Scientist: What is the target?

Colleague: Nucleoside diphosphate kinase from core chlorophytes, an enzyme that transfers phosphate between nucleotides. The site is mostly helices and loops, mixing aromatic and charged side chains.

Scientist: Here is the target sequence, which may be just one domain: MLASRQTQASAFTCNPVARRAAVRPALGMRPRARPTAAVSVRAEISYIMVKPDGVQRGLVGDIISRFERKGYKLTGLKLYQTPREVAEEHYKDLSAKPFYKDLVNYILSGPVVCMVWEGKGVVATARKMIGATNPLASEPGTIRGDFAIEVGRNVIHGSDSPENGEREAALWFKDGLVAWDQTMTPWLKE

And here is the starting design, a 93-residue minibinder: MSDYDFSDAGSIEQAALLREHIDALERGDDEAAVRAARRVLRNMNYYLAKFALSVAIYENEDPGPRAVLERGIRVLDRVAKEVARERRERRGQ

Predicted structure:
Amino acid sequence: MLASRQTQASAFTCNPVARRAAVRPALGMRPRARPTAAVSVRAEISYIMVKPDGVQRGLVGDIISRFERKGYKLTGLKLYQTPREVAEEHYKDLSAKPFYKDLVNYILSGPVVCMVWEGKGVVATARKMIGATNPLASEPGTIRGDFAIEVGRNVIHGSDSPENGEREAALWFKDGLVAWDQTMTPWLKE
Amino acid sequence: MSDYDFSDAGSIEQAALLREHIDALERGDDEAAVRAARRVLRNMNYYLAKFALSVAIYENEDPGPRAVLERGIRVLDRVAKEVARERRERRGQ
Repeated sequence: MLASRQTQASAFTCNPVARRAAVRPALGMRPRARPTAAVSVRAEISYIMVKPDGVQRGLVGDIISRFERKGYKLTGLKLYQTPREVAEEHYKDLSAKPFYKDLVNYILSGPVVCMVWEGKGVVATARKMIGATNPLASEPGTIRGDFAIEVGRNVIHGSDSPENGEREAALWFKDGLVAWDQTMTPWLKE
Repeated sequence: MSDYDFSDAGSIEQAALLREHIDALERGDDEAAVRAARRVLRNMNYYLAKFALSVAIYENEDPGPRAVLERGIRVLDRVAKEVARERRERRGQ
């Protein structure tokens, strides 16, 4: 009856990275400060993780290359042995499910590669790149389809919403993300 | 019936190994089930295998398929202990 849902509390856990105050308009076409939006406008981020099986199979480099070729900006990257409390918090909405313990033990069983990618529509696009919401229907050219991982929900994770992108990035990168300017950004975006 | 959803395995090959294990149990071939469990343990993360079987159990409401999957986990756990003992004897002897 009750399906596993990613129903989050309305309170969005803030990213510890402060909103950027820098305003860059030589032309006045870019908003400098947005008085009507006291909250700064931020580029969308997604948390992407290569799970232990994906690390063992040597998929990390290809996955990084695919996001870079799409023009997304890398703002976090680490090889990480997951602490139990982080895995438990990440999967907390599944904590009542009978498979929860096995899932947490899997994530703890070996190092993962944690990543945060930034860019327009990155959450939805990353999930398309990973291989759709239905792993059995993954198409060639996707990560899941290209590596014969069409059944492999548990090779790679991507955030399912922009809200979860922020929450997961903060959870997995407690020391924060790297702020930097990608000089090719105007050439890749509208 | 071999339409169990092992999509939580890490690859097509790993899902096929889990299917071999469960299919052997369904037909009552215990020796084949043990051989298949050994192949699972050589070719995929043990905890990933258990997770994938656990999700399949959760997704199956029918008692028959559920019981076979539960037995599949028990056989996998038993074989894992056996394999670990064999590795210790090979190294420590």

How do they meet?

Colleague: The binder's helix 3 lies along the target's F99, D102 and Y106, while helix 1 and the loop before it reach R57, E150 and R153. All structures and binding changes here are computed, with no measurement to confirm them.

Scientist: In the first round, do I12R and Y47L together cost us any binding?

Colleague: Yes, the predicted loss is large. The binder's I12, in helix 1, rests on the target's A148 and E150, and Y47, in helix 3, on N105, Y106 and S109. The variant has no reliable pose, and either mutation could be responsible.

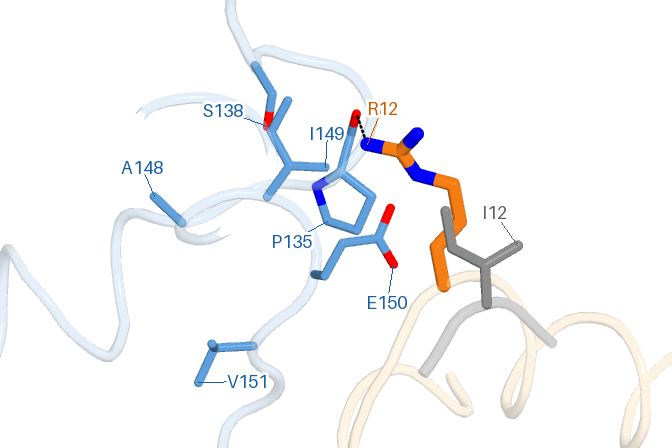
I12R near the target's A148, E150 and V151, with the old side chain gray, the new one orange and target residues blue. Throughout, dashed lines are the polar contacts of just the one model drawn; the description keeps to bonds found in a majority of the models.

Scientist: What verdict would you give F6I with K50Y?

Colleague: Strongly unfavourable; predicted binding falls steeply. The binder's F6, in the opening loop, has no stable contact, and K50, in helix 3, only grazes the target's D102. The variant cannot be placed confidently, and such sparse contacts don't explain why.

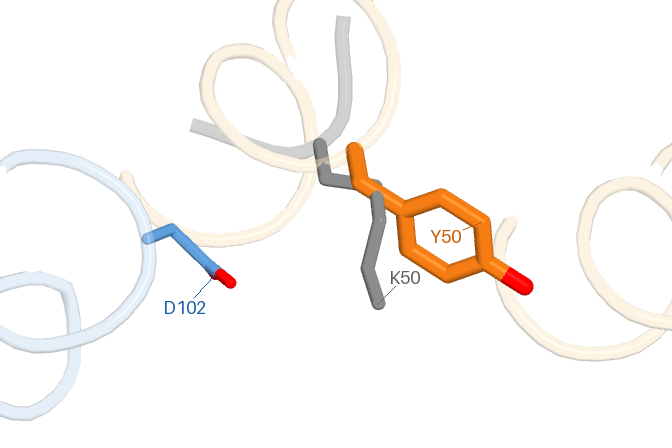
K50Y laid onto the earlier pose, beside the target's D102.

Scientist: If A52I were made, would binding suffer?

Colleague: No, it is expected to hold steady. Neither side chain at this helix 3 position keeps contact with the target. Elsewhere, the binder's D8 and F51 let go of the target's N154, and L48 of D53, at little apparent cost. We keep the starting design.

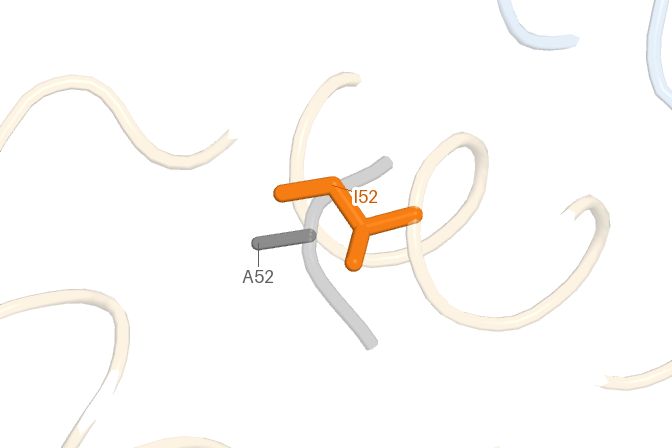
A52I, with no target residue close enough to draw.

Scientist: Does L48R cost us anything?

Colleague: Yes, a great deal of predicted binding. The binder's L48, in helix 3, packs against the target's D53 and Y106. Arginine might in principle pair with that aspartate, but no dependable pose emerges. A long, charged side chain probably fits poorly where leucine sits.

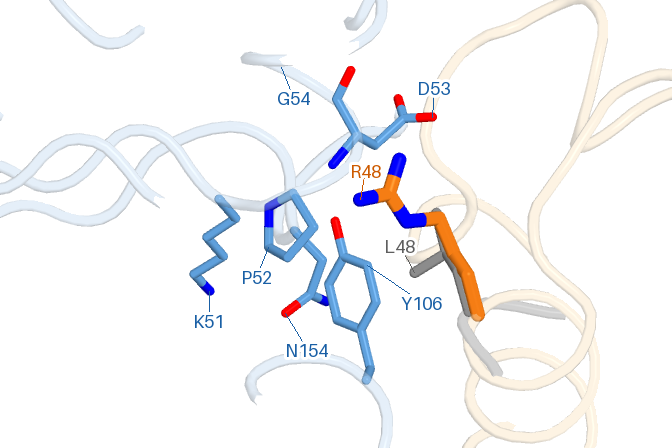
L48R laid onto the earlier pose, near the target's D53, Y106 and N154.

Scientist: What is your verdict on I22Q?

Colleague: Unfavourable; modelled binding goes down. This helix 1 position makes no lasting target contact as isoleucine or as polar glutamine. The pose shifts and the binder's L48 picks up the target's N154, but that doesn't account for the decline.

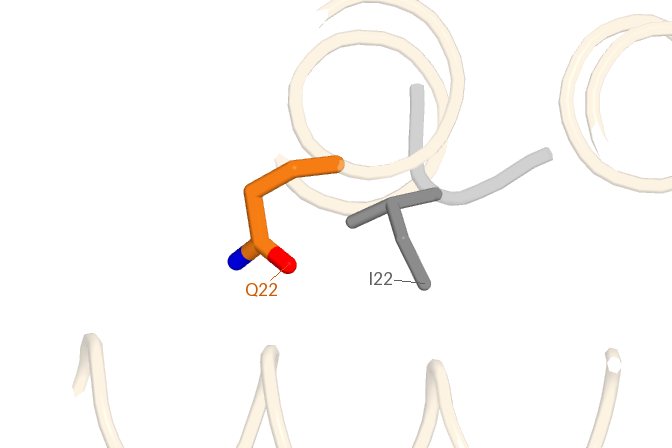
I22Q, with no target residue within drawing range.

Scientist: Would binding suffer with Y58F?

Colleague: No, it is predicted to stay level. The binder's Y58, in helix 3, packs on the target's K97, P98 and F99 and hydrogen-bonds to K97. Phenylalanine loses the bond but keeps the packing, suggesting that the ring matters more than the hydroxyl. Tyrosine stays.

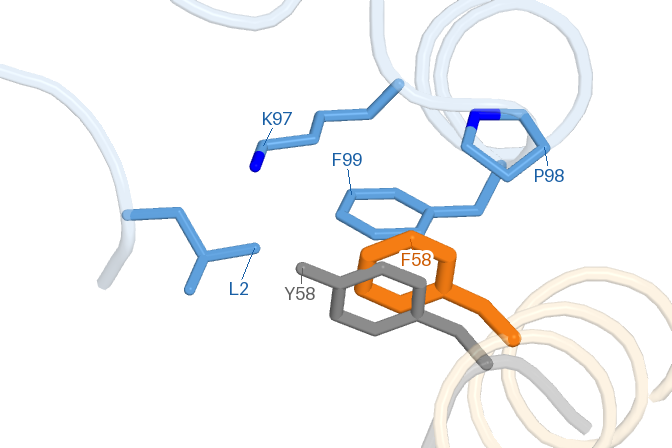
Y58F against the target's K97, P98 and F99.

Scientist: Is there a cost to making I22Q and A52I together?

Colleague: No, the pair gains predicted binding and becomes the working design. Neither residue holds a target contact, but the pose shifts. The binder's D3 gains a backbone hydrogen bond to the target's R66, and F6 settles against R66 and I130. Meanwhile, the binder's S7 gives up its side-chain bond to R153, and D8 its bonds to R153 and N154. Neither mutation helps alone, so together they may change how the binder sits.

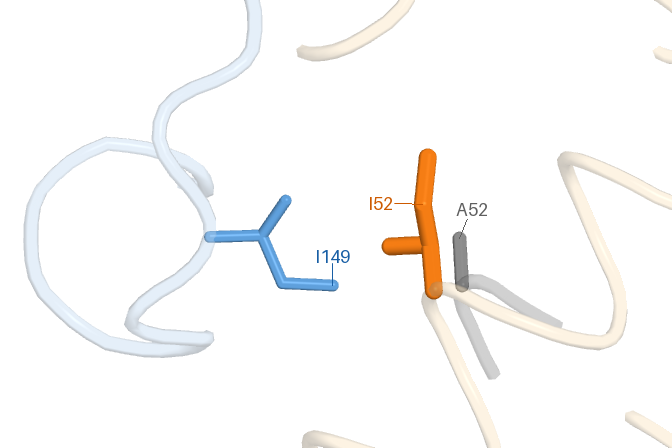
A52I near the target's I149.

Scientist: How would you judge I57L?

Colleague: Unfavourable; computed binding drops. Neither residue at this helix 3 position steadily touches the target, yet the binder adopts a different pose. Moving the side chain's branch point might disturb the binder's own packing; the interface contacts offer no explanation.

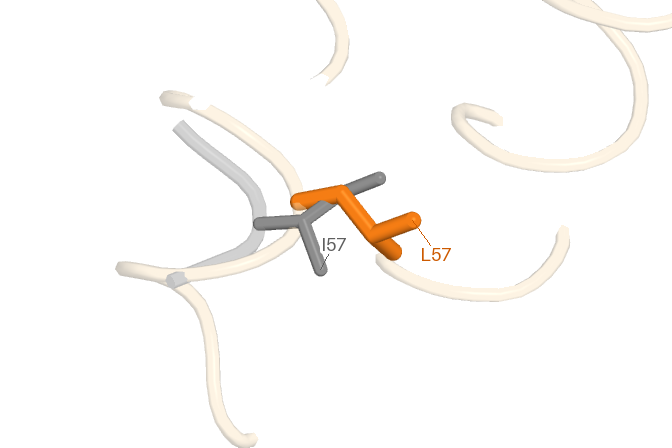
I57L, with no target residue near enough to show.

Scientist: If we made R19K and L48I, would binding suffer?

Colleague: Yes, severely, by prediction. The binder's R19, in helix 1, just brushes the target's I143, while L48 packs on D53, Y106 and N154. No convincing pose remains. Isoleucine branches closer to the backbone and may fit that spot badly, but this round cannot separate the two mutations.

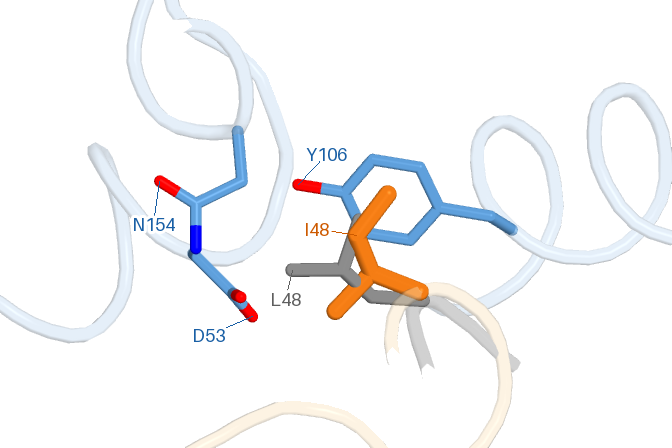
L48I among the target's D53, Y106 and N154.

Scientist: Does V55F cost us binding?

Colleague: Yes, binding is predicted to weaken. The binder's V55, in helix 3, packs on the target's F99. Phenylalanine does too, but in a different pose, which suggests the ring is too bulky for the existing arrangement.

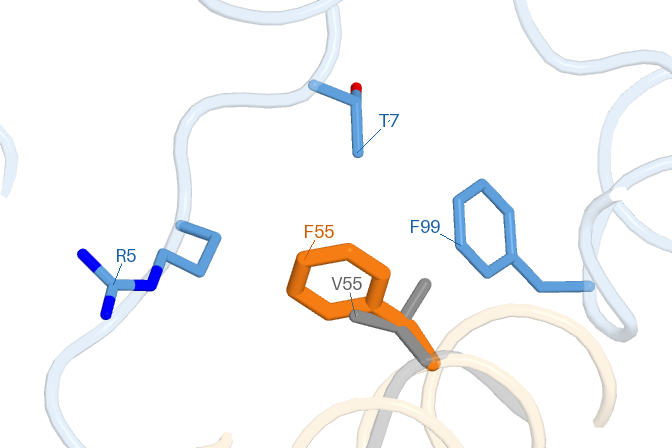
V55F near the target's F99, with the old binder laid onto the new pose.

Scientist: What verdict do D8E and L69F get together?

Colleague: Unfavourable; expected binding goes down. The binder's loop residue D8 has no stable contact by now, whereas the longer glutamate makes a salt bridge with the target's R153 and a backbone hydrogen bond to N154. In helix 4, L69 grazes the target's F147, and phenylalanine holds no contact. The pose shifts, pulling the binder's D3 off R66, and F6 off R66 and I130. Those losses may outweigh the new bonds, though neither mutation can be singled out.

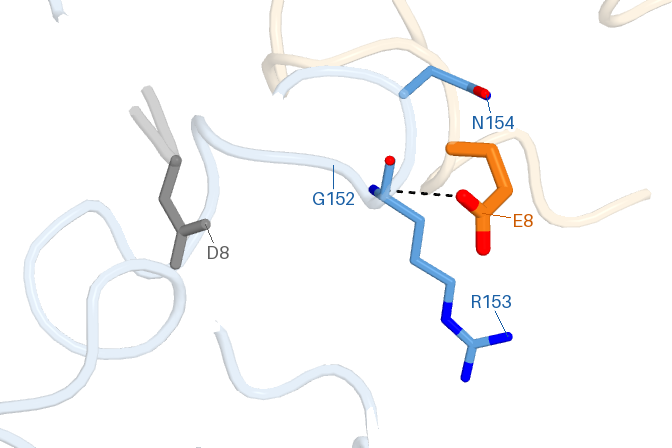
D8E near the target's R153 and N154, with the old binder laid onto the new pose.

Scientist: Would L48F hurt binding?

Colleague: Yes, modelled binding suffers. Phenylalanine keeps leucine's packing on the target's Y106 and N154 but loses D53, and the pose changes. Every replacement tried here fares worse, so the spot seems to need leucine's shape as well as its hydrophobicity.

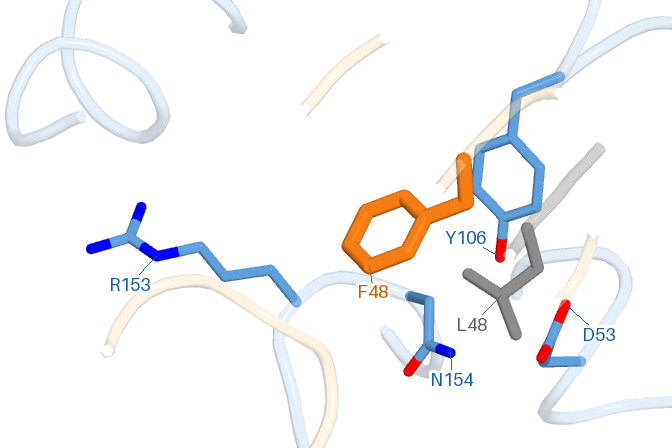
L48F beside the target's D53, Y106 and N154.

Scientist: Do we lose anything with K50E?

Colleague: Yes, predicted binding drops sharply. In the working design, the binder's K50 packs against the target's D102 and forms a salt bridge with it. Glutamate leaves no trustworthy pose, plausibly because it sets one negative charge against another.

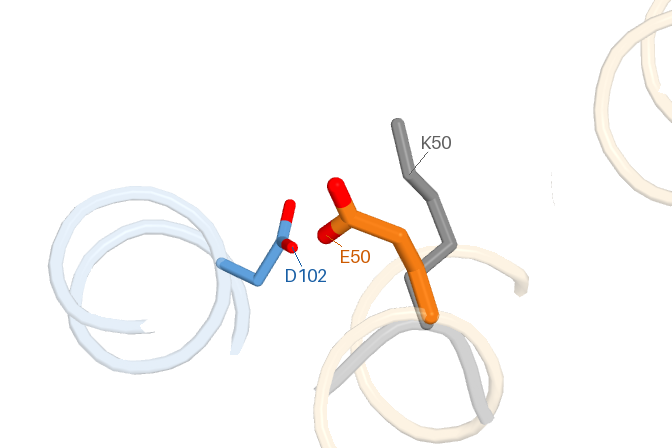
K50E laid onto the earlier pose, next to the target's D102.

Scientist: What verdict would you give F6M?

Colleague: Favourable; predicted binding goes up, and this becomes the working design. Like the binder's F6, methionine packs on the target's I63, R66, M129, I130 and I156, and its flexible chain may suit this largely hydrophobic patch better. Elsewhere, the binder's A15 gains packing on A148, E26 a salt bridge with R144, and N45 a backbone hydrogen bond to D53. The binder's D3 loses its bond to R66 and K50 its salt bridge to D102, so that bridge seems dispensable.

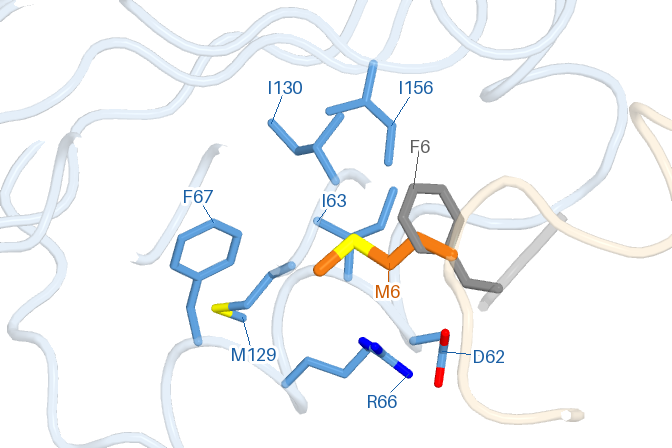
F6M among the target's I63, R66, M129, I130 and I156.

Scientist: If R19T were made, would binding suffer?

Colleague: No, it should hold steady, according to the prediction. The binder's R19 now packs on the target's R144 and F147, and the shorter threonine keeps only R144. The binder's E59 also comes near the target's like-charged E150. Arginine appears unnecessary here, but with no gain from replacing it, it stays.

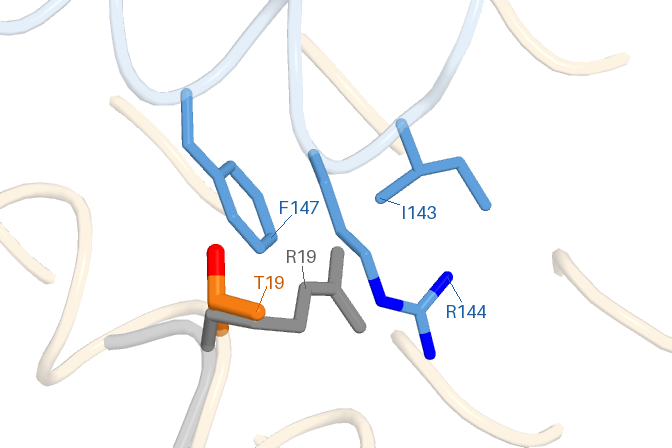
R19T near the target's I143, R144 and F147.

Scientist: Does L69M cost us anything?

Colleague: No cost; computed binding holds. The binder's L69 now packs on the target's I143, a contact methionine loses. The binder's M6 also loses R66 and M129, and N45 its backbone bond to D53. These contacts appear to be expendable, and the working design is unchanged.

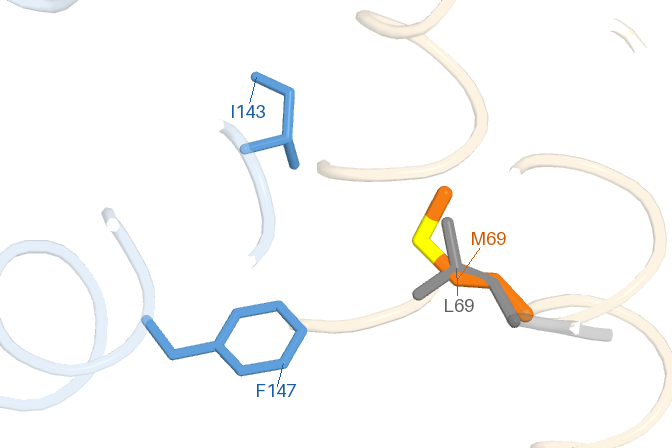
L69M near the target's I143 and F147.

Scientist: And your verdict on Y47P?

Colleague: Favourable; predicted binding rises, and we carry it forward. Proline keeps tyrosine's packing on the target's Y106 and S109 and gives up N105. It sits near the start of helix 3, where its rigid ring is often tolerated and may steady the backbone. The contacts alone don't explain the gain.

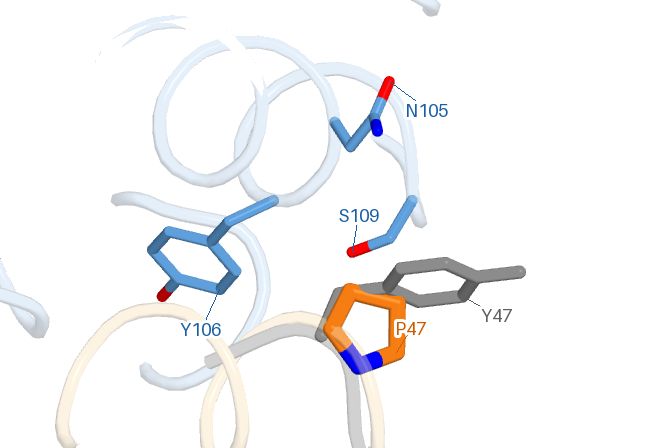
Y47P beside the target's N105, Y106 and S109.

Scientist: Which design comes out best overall?

Colleague: The one carrying F6M, I22Q, Y47P and A52I, with a confidently modelled interface and far better predicted binding than the start. Its sequence is: MSDYDMSDAGSIEQAALLREHQDALERGDDEAAVRAARRVLRNMNYPLAKFILSVAIYENEDPGPRAVLERGIRVLDRVAKEVARERRERRGQ

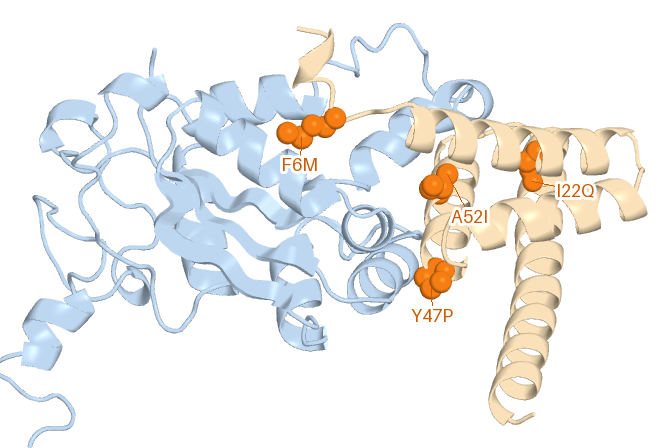
The final complex, with the target pale blue, the binder pale orange and side chains that differ from the start as orange spheres.

Scientist: So what does this target want from a binder?

Colleague: The predictions favour a largely hydrophobic face on helix 3: proline at 47 against the target's Y106 and S109, leucine at 48 among D53, Y106 and N154, compact valine at 55 on F99, and an aromatic ring at 58 over K97, P98 and F99. The binder's F51, never varied, packs on F99, D102, L103 and N154, while K50 and S54 give D102 polar partners.

They also favour flexible, hydrophobic methionine at 6, by the target's I63 and R66, and Q22 paired with I52. In the final model, that pair joins the binder's A15, L18, R19 and L53 around the target's F147.

They argue against an acid at 50, a charged or aromatic side chain at 48, a bulky ring at 55, and Q22 without I52. Even a conservative swap away from the interface, like I57L, can lower predicted binding.